Side-chain swaps in a nanobody designed against ParE

The target was the plasmid stabilization system protein ParE from Hyphomicrobiales, possibly just one domain of it.

Target sequence: MRVVFTAAALDDLDRILDHIAENFPTVAEPFRTRLTAVLARIGEWPQSAQHVADDPGVRLAPLIRYPYNVFYRVTADAVEILHIHHVARE

Starting nanobody, numbered sequentially along the chain: QVQLQESGGGLVQAGGSLRLSCAASGRTSSIITMGWFRQAPGKEREFVATINLLSGSTYYTDSVKGRFTISRDNAKNTVYLQMNSLKPDDTAVYYCAASPDFNPGTLRPSYVDYWGQGTQVTVSS

Predicted structure:
């Protein structure tokens, strides 16, 4: 299934990548690799991740090795990436 | 707002090589995938190659596999197309393309948010 980023999700990704590049540069390549794998899995199995409790139309896919969650919804034509947030953020 | 600027086109004899460049400027955080399309006279614009800017993964149309290589400069949001063993059938206007979408395969023209103006490649027999 096609994976589409919202403008908000692109802004989130830019901030995260900039933060990693500035503060943890050796993590930049492994982080990109892990994020790419998670996005590919979401596109392949859109219905596999758990729902967000307060918004059942939204699903959450954790990056596991990194403290970030990918928030997305499934439409008829695409998976829409809504946000990428640090796990300490509500 | 993203601007794409292509360079490197020209005239070359069959069997020769060219390297195209595409520099992205403006709000480049809107770009996840970059690639190249081409349009020969009297034909539809066709997919050539893409690169995923997160991972560096690449995808090529069958007619250019083994001859063309897409690559990137992470520091400058610049993408290159190295074209080797050029054939007269490769003659076309080559367009740079960019998309905010994660596209693991062929990039469709309708998914492209930003186009360059194109650069002419002419391969003489």
């Amino acid at each position: 299934m096609r994976v589409v980023f919202t403008a908000a999700a692109l802004d989130d990704l830019d901030r995260i990548l900039d933060h990693i590049a500035e503060n943890f540069p050796t993590v930049a390549e492994p982080f990109r690799t892990r994020l790419t794998a998670v996005l590919a899995r979401i596109g392949e199995w859109p219905q596999s991740a758990q729902h967000v409790a307060d918004d059942p139309g939204v699903r959450l896919a954790p990056l596991i090795r990194y403290p970030y969650n990918v928030f997305y919804r499934v439409t008829a034509d695409a998976v829409e990436i809504l946000h990428i947030h640090h796990v300490a953020r509500e | 707002q993203v601007q794409l600027q292509e360079s490197g086109g020209g005239l070359v004899q069959a069997g020769g090589s060219l390297r195209l460049s595409c520099a992205a400027s403006g709000r480049t955080s809107s770009i996840i995938t970059m690639g190249w399309f081409r349009q020969a006279p009297g034909k539809e614009r066709e997919f050539v190659a893409t690169i995923n800017l997160l991972s560096g993964s690449t995808y090529y149309t069958d007619s250019v596999k083994g001859r063309f290589t897409i690559s990137r400069d992470n520091a400058k949001n610049t993408v290159y197309l190295q074209m080797n063993s050029l054939k007269p059938d490769d003659t076309a206007v080559y367009y740079c393309a960019a998309s905010p979408d994660f596209n693991p395969g062929t990039l469709r023209p309708s998914y492209v948010d930003y186009w360059g103006q194109g650069t002419q490649v002419t391969v003489s027999s």

Every structure and outcome here came from a prediction, and none was tested by experiment.

Trial 1 changed phenylalanine 102 to tryptophan in the nanobody's CDR3 loop. The phenylalanine had made a backbone hydrogen bond with the target's Val3 and nestled against Val3, Thr36, Leu39 and Ala40. The predicted effect was negative. The model could not place the variant reliably, perhaps because the loop, as it then stood, could not accommodate a larger ring.

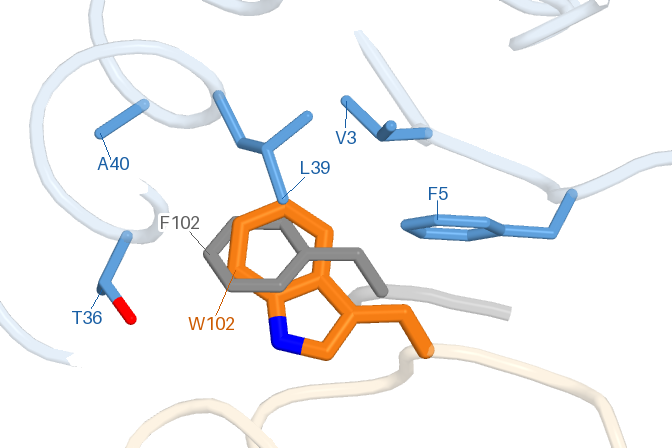
Phenylalanine 102 to tryptophan, with the old side chain in gray, the new one in orange and the target's Val3, Phe5, Thr36, Leu39 and Ala40 in blue. These views use one predicted model apiece and draw its polar contacts as dashes; some don't hold up in repeat predictions, and the text doesn't count them.

Trial 2 went back to the starting design and took the next residue, asparagine 103, to glutamine. The asparagine had only grazed the target's Arg2. This swap was disfavored by the calculation. No dependable pose emerged, and so faint an original contact did not explain the loss.

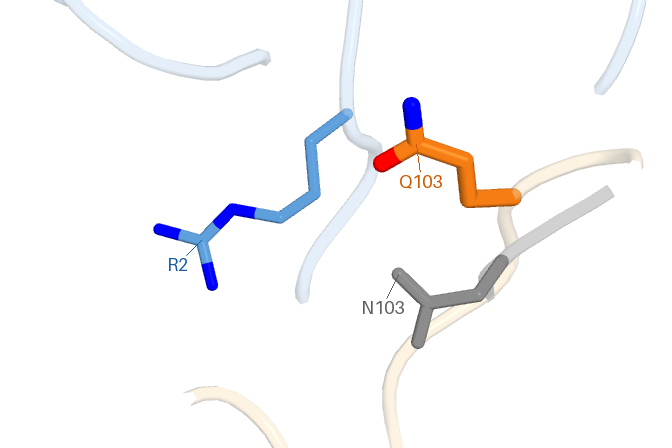
Asparagine 103 to glutamine, beside the target's Arg2.

Trial 3 combined proline 100 to arginine with phenylalanine 102 to tryptophan. The proline had brushed the target's Phe5 and Leu10, while the phenylalanine lay against Val3, Thr36, Leu39 and Ala40. The pair came out ahead in the prediction and became the current lead. Arg100 formed a backbone hydrogen bond with the target's Phe5, and Trp102 kept the old contacts while also reaching Phe5. Proline has no backbone NH to donate, so replacing it may have helped CDR3 pair with the target's strand. Tryptophan alone had lost ground, so the gain appeared to need the swap at 100.

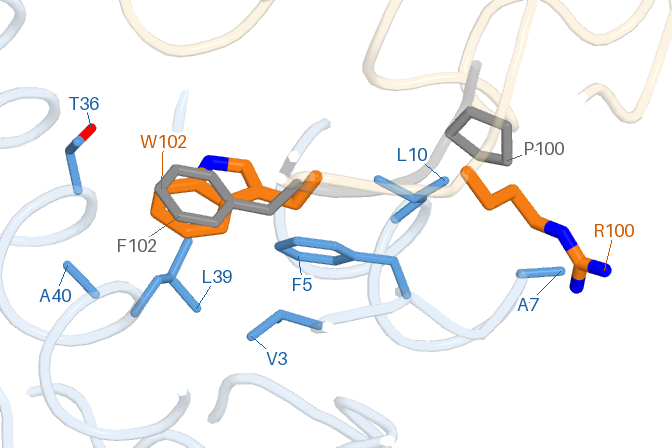
Proline 100 to arginine and phenylalanine 102 to tryptophan, with target residues including Val3, Phe5, Leu10 and Leu39.

Trial 4 changed arginine 100 to tryptophan and tryptophan 102 to methionine. The old residues had bonded to the target's backbone at Phe5 and Val3 respectively, with Trp102 also lying between that strand and a helix. The variant scored far below the current lead. Its position on the target was uncertain, and this trial alone could not say which swap was responsible.

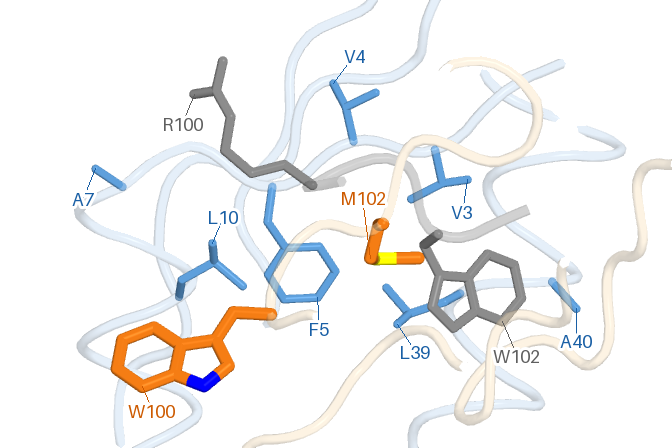
Arginine 100 to tryptophan and tryptophan 102 to methionine, with target residues including Val3, Val4, Phe5 and Leu39.

Trial 5 took proline 104 to glutamine, at a CDR3 position with no lasting contact with the target. The swap was computed to be favorable, and Gln104 joined the current lead. It made only a glancing contact with the target's Thr36, which hardly explained the gain. Removing a rigid proline may have let the loop settle more comfortably.

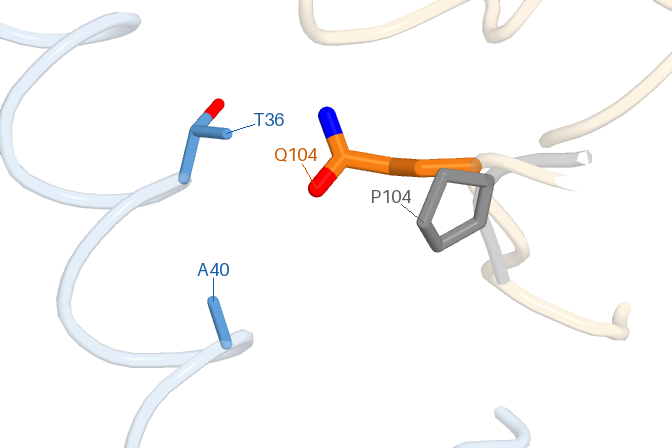
Proline 104 to glutamine, with the target's Thr36 and Ala40.

Trial 6 changed tyrosine 111 to glutamate, further along CDR3, where the tyrosine had rested against the target's Arg2. The predicted effect was strongly negative. Glu111 still lay against Arg2 and formed a salt bridge with it, but the nanobody's Arg108 now came close to that same positive charge. An aromatic ring can stack favorably on arginine, and the salt bridge apparently could not replace it.

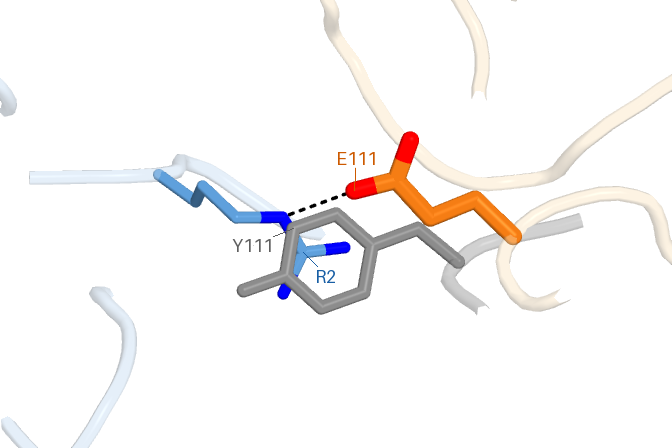
Tyrosine 111 to glutamate, next to the target's Arg2.

Trial 7 tried tyrosine 111 to aspartate, again replacing the ring that leaned on the target's Arg2. It came out far behind in the prediction. Asp111 also made a salt bridge with Arg2, though without the packing. Both acids had supplied the opposite charge, which suggested that the missing ring was the shared problem.

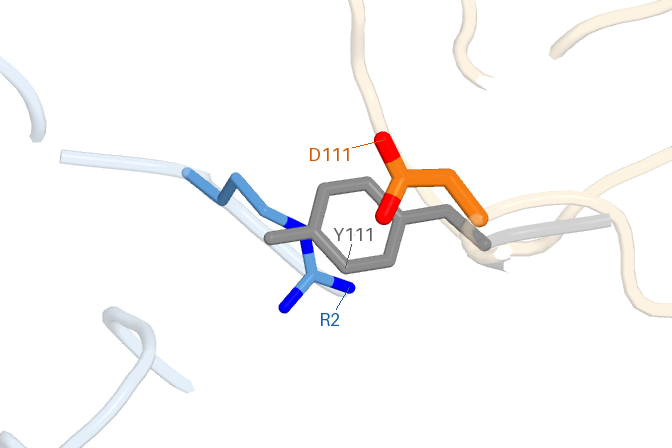
Tyrosine 111 to aspartate, with the target's Arg2.

Trial 8 exchanged the same partner of the target's Arg2 once more, with tyrosine 111 to proline. The calculation strongly disfavored it. There was no trustworthy pose to inspect, but proline would both remove the aromatic surface and constrain the backbone.

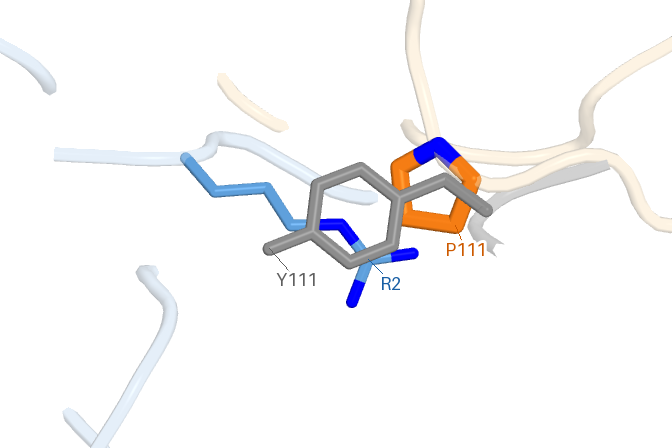
Tyrosine 111 to proline near the target's Arg2, with the variant laid onto the earlier design's pose.

Trial 9 paired serine 55 to histidine, in CDR2, with arginine 100 to tyrosine. Ser55 had sat against the target's Thr36, and in the current lead Arg100 lay along Val4 and hydrogen bonded to the backbone of Phe5. Together the swaps were computed to be very unfavorable. The model found no convincing placement. As in trial 4, an aromatic residue at 100 accompanied a large loss, although the histidine could also have been responsible.

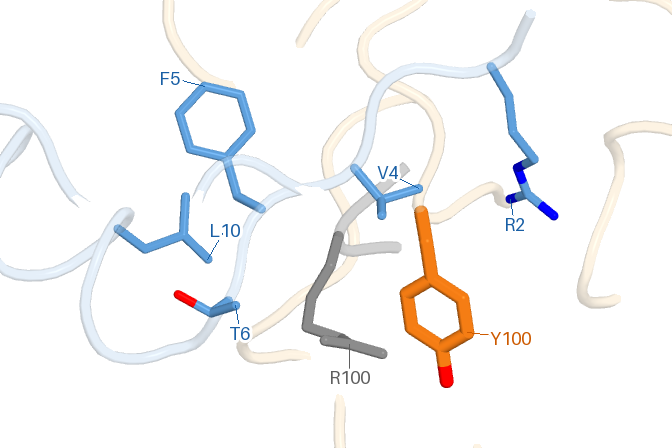
Arginine 100 to tyrosine, among the target's Arg2, Val4, Phe5, Thr6 and Leu10.

Trial 10 combined isoleucine 31 to proline, in CDR1, with serine 55 to glycine. The isoleucine had skimmed the target's Leu10, and the serine had rested on Thr36. The result scored about level with the current lead, and neither swap was kept. Pro31 had no persistent contact, and Gly55 only brushed the target's Arg32 and Thr36. The nanobody's Ser29 gained packing on the target's Leu10 and a hydrogen bond to the backbone of Asp11, while its Asp101 stopped packing on Arg2. These gains and losses may have canceled.

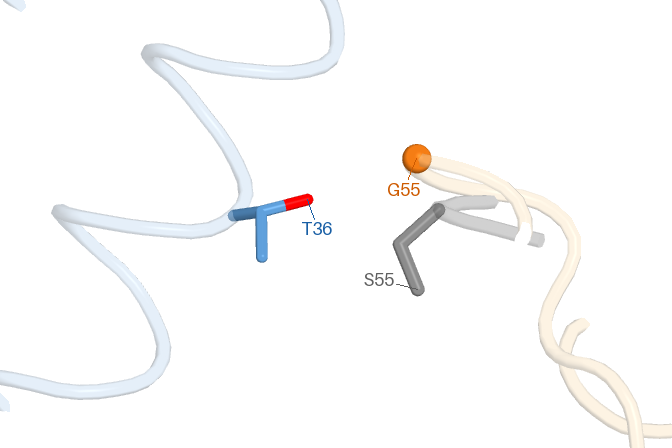
Serine 55 to glycine, beside the target's Thr36.

Trial 11 changed leucine 54 to glycine in CDR2. The leucine had fitted against Leu13, Arg32 and Leu35 on the target's helices, with its backbone hydrogen bonded to Arg32. The variant fell far behind in the prediction. The pose shifted, and the backbone of Gly54 bonded to the target's Thr33 instead. New contacts appeared, including a salt bridge from the nanobody's Asp113 to the target's Arg2, but Asp101 lost its own bridge, Ser55 left Thr36, and Arg100 lost a hydrogen bond to Phe5. The leucine had probably served as a hydrophobic anchor for the whole arrangement.

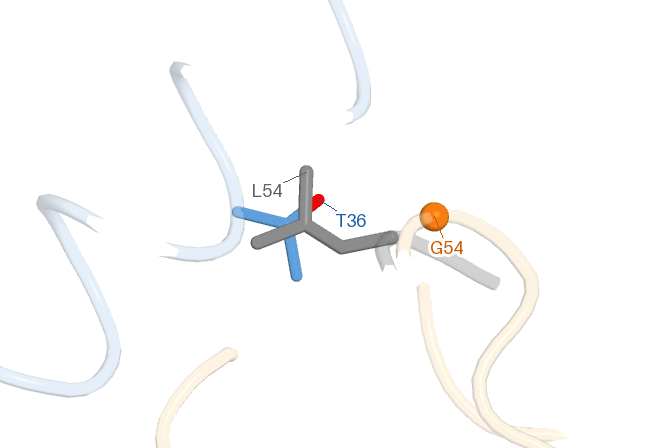
Leucine 54 to glycine near the target's Thr36, with the old binder laid onto the new pose.

Trial 12 took tyrosine 111 to threonine, at the position that covered the target's Arg2. This scored far below the current lead. The short threonine scarcely reached Arg2. Acidic, cyclic and small polar replacements had now all lost heavily, consistent with a need for a broad aromatic face.

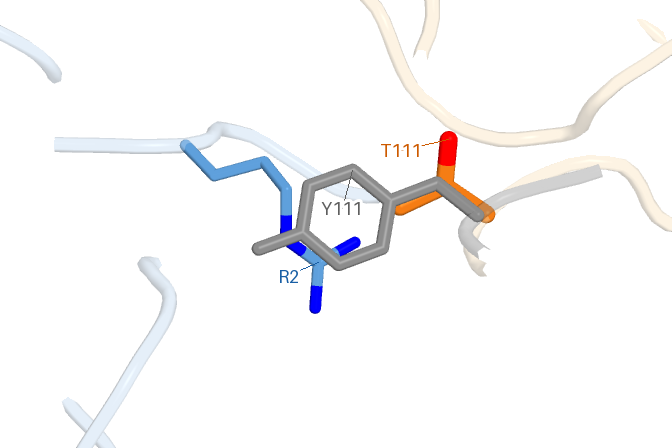
Tyrosine 111 to threonine, beside the target's Arg2.

Trial 13 tested tryptophan 102 to methionine by itself. The tryptophan had touched the target's Val3, Phe5, Thr36, Leu39 and Ala40. The predicted effect was about neutral, and the current lead kept Trp102. Methionine preserved the backbone bond to Val3 and all the packing except that on Ala40, so a flexible hydrophobic chain seemed able to stand in for the ring. This pointed to the tryptophan at 100 as the likelier cause of the loss in trial 4, although that trial had lacked Gln104.

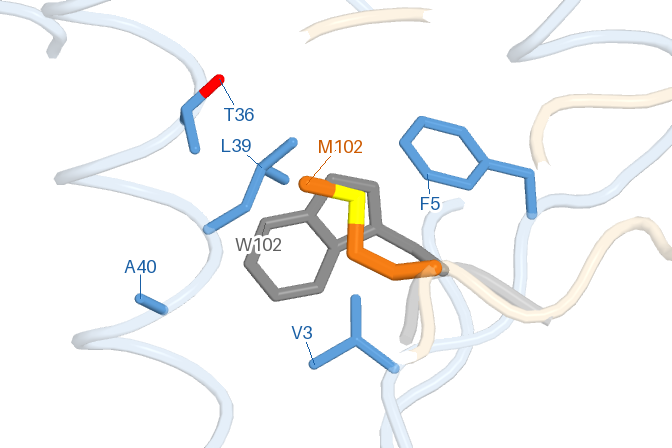
Tryptophan 102 to methionine, with the target's Val3, Phe5, Thr36, Leu39 and Ala40.

Trial 14 changed aspartate 101 to glycine. The aspartate had lain against the target's Arg2 and formed a salt bridge with it. The calculation heavily disfavored the swap. No reliable pose was found. Glycine removed the charge and probably loosened the backbone between the two residues that bonded to the target's strand.

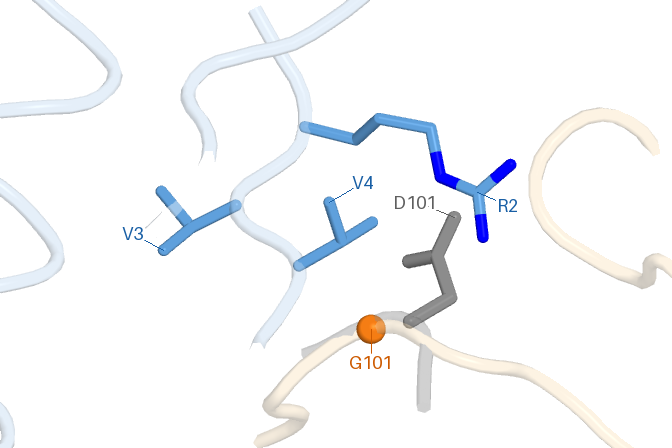
Aspartate 101 to glycine, with the target's Arg2, Val3 and Val4.

Trial 15 took isoleucine 31 to serine, where the isoleucine had only lightly touched the target's Leu10. It came out far ahead in the prediction, and Ser31 entered the current lead. The serine's own contact was just as faint, and the changes appeared elsewhere in the nanobody. Ser29 settled against the target's Leu10, the backbone of Leu53 hydrogen bonded to Arg32, and Leu54 reached Thr36. A smaller, polar residue may have let CDR1 and CDR2 seat better on the helices.

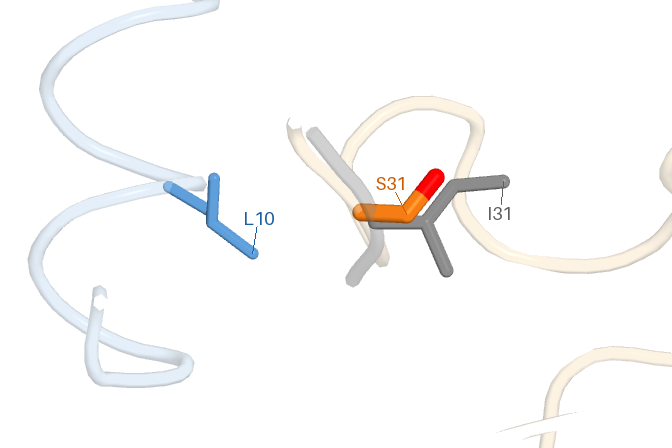
Isoleucine 31 to serine, near the target's Leu10.

Trial 16 paired serine 30 to arginine with leucine 53 to glutamate. Ser30 had grazed the target's Leu10, and Leu53 had bonded to Arg32 through its backbone. The pair was computed to be unfavorable and was dropped. Both new residues kept those contacts, without adding a salt bridge. The nanobody's Asn103 gained contacts with the target's Met1, Arg2 and Val3, but its Leu54 lost the bond to Arg32 and the packing on Thr36. Disturbing that anchor may have been the cost, though neither swap could be blamed individually.

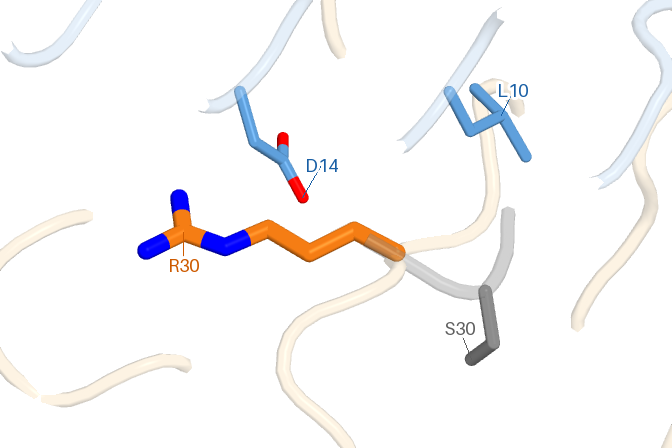
Serine 30 to arginine, with the target's Leu10 and Asp14.

The best design overall was the one from trial 15, carrying isoleucine 31 to serine, proline 100 to arginine, phenylalanine 102 to tryptophan and proline 104 to glutamine. It scored far above the start, with a confidently predicted interface.

Final sequence: QVQLQESGGGLVQAGGSLRLSCAASGRTSSSITMGWFRQAPGKEREFVATINLLSGSTYYTDSVKGRFTISRDNAKNTVYLQMNSLKPDDTAVYYCAASRDWNQGTLRPSYVDYWGQGTQVTVSS

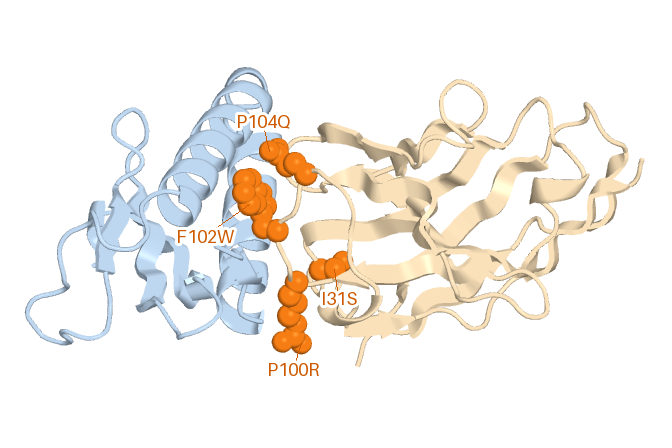
The whole final complex, with the target in pale blue, the binder in pale orange and the side chains that differ from the start as orange spheres.

Against this target, the predictions favored a CDR3 that paired its backbone with the strand at Val3 and Phe5. They preferred arginine at binder position 100 and a sizable hydrophobic residue at 102, where tryptophan and methionine did about equally well between strand and helix. The target's Arg2 was best served by an acid at binder position 101 together with an aromatic ring at 111.

On the helices, the predictions favored the binder's Leu54 against the target's Leu13, Arg32, Leu35 and Thr36. The binder's Arg27 formed a salt bridge with the target's Asp11, its Ser29 met Leu10 and Asp14, and its Ile32 lay on Phe5 and Leu10, though these three were never varied. Serine at 31 and glutamine at 104 helped while hardly touching the target, probably through loop shape.

The predictions argued against glycine at 54 or 101, against trading Tyr111 for a non-aromatic residue even when it added a salt bridge, and, less certainly, against aromatic residues at 100.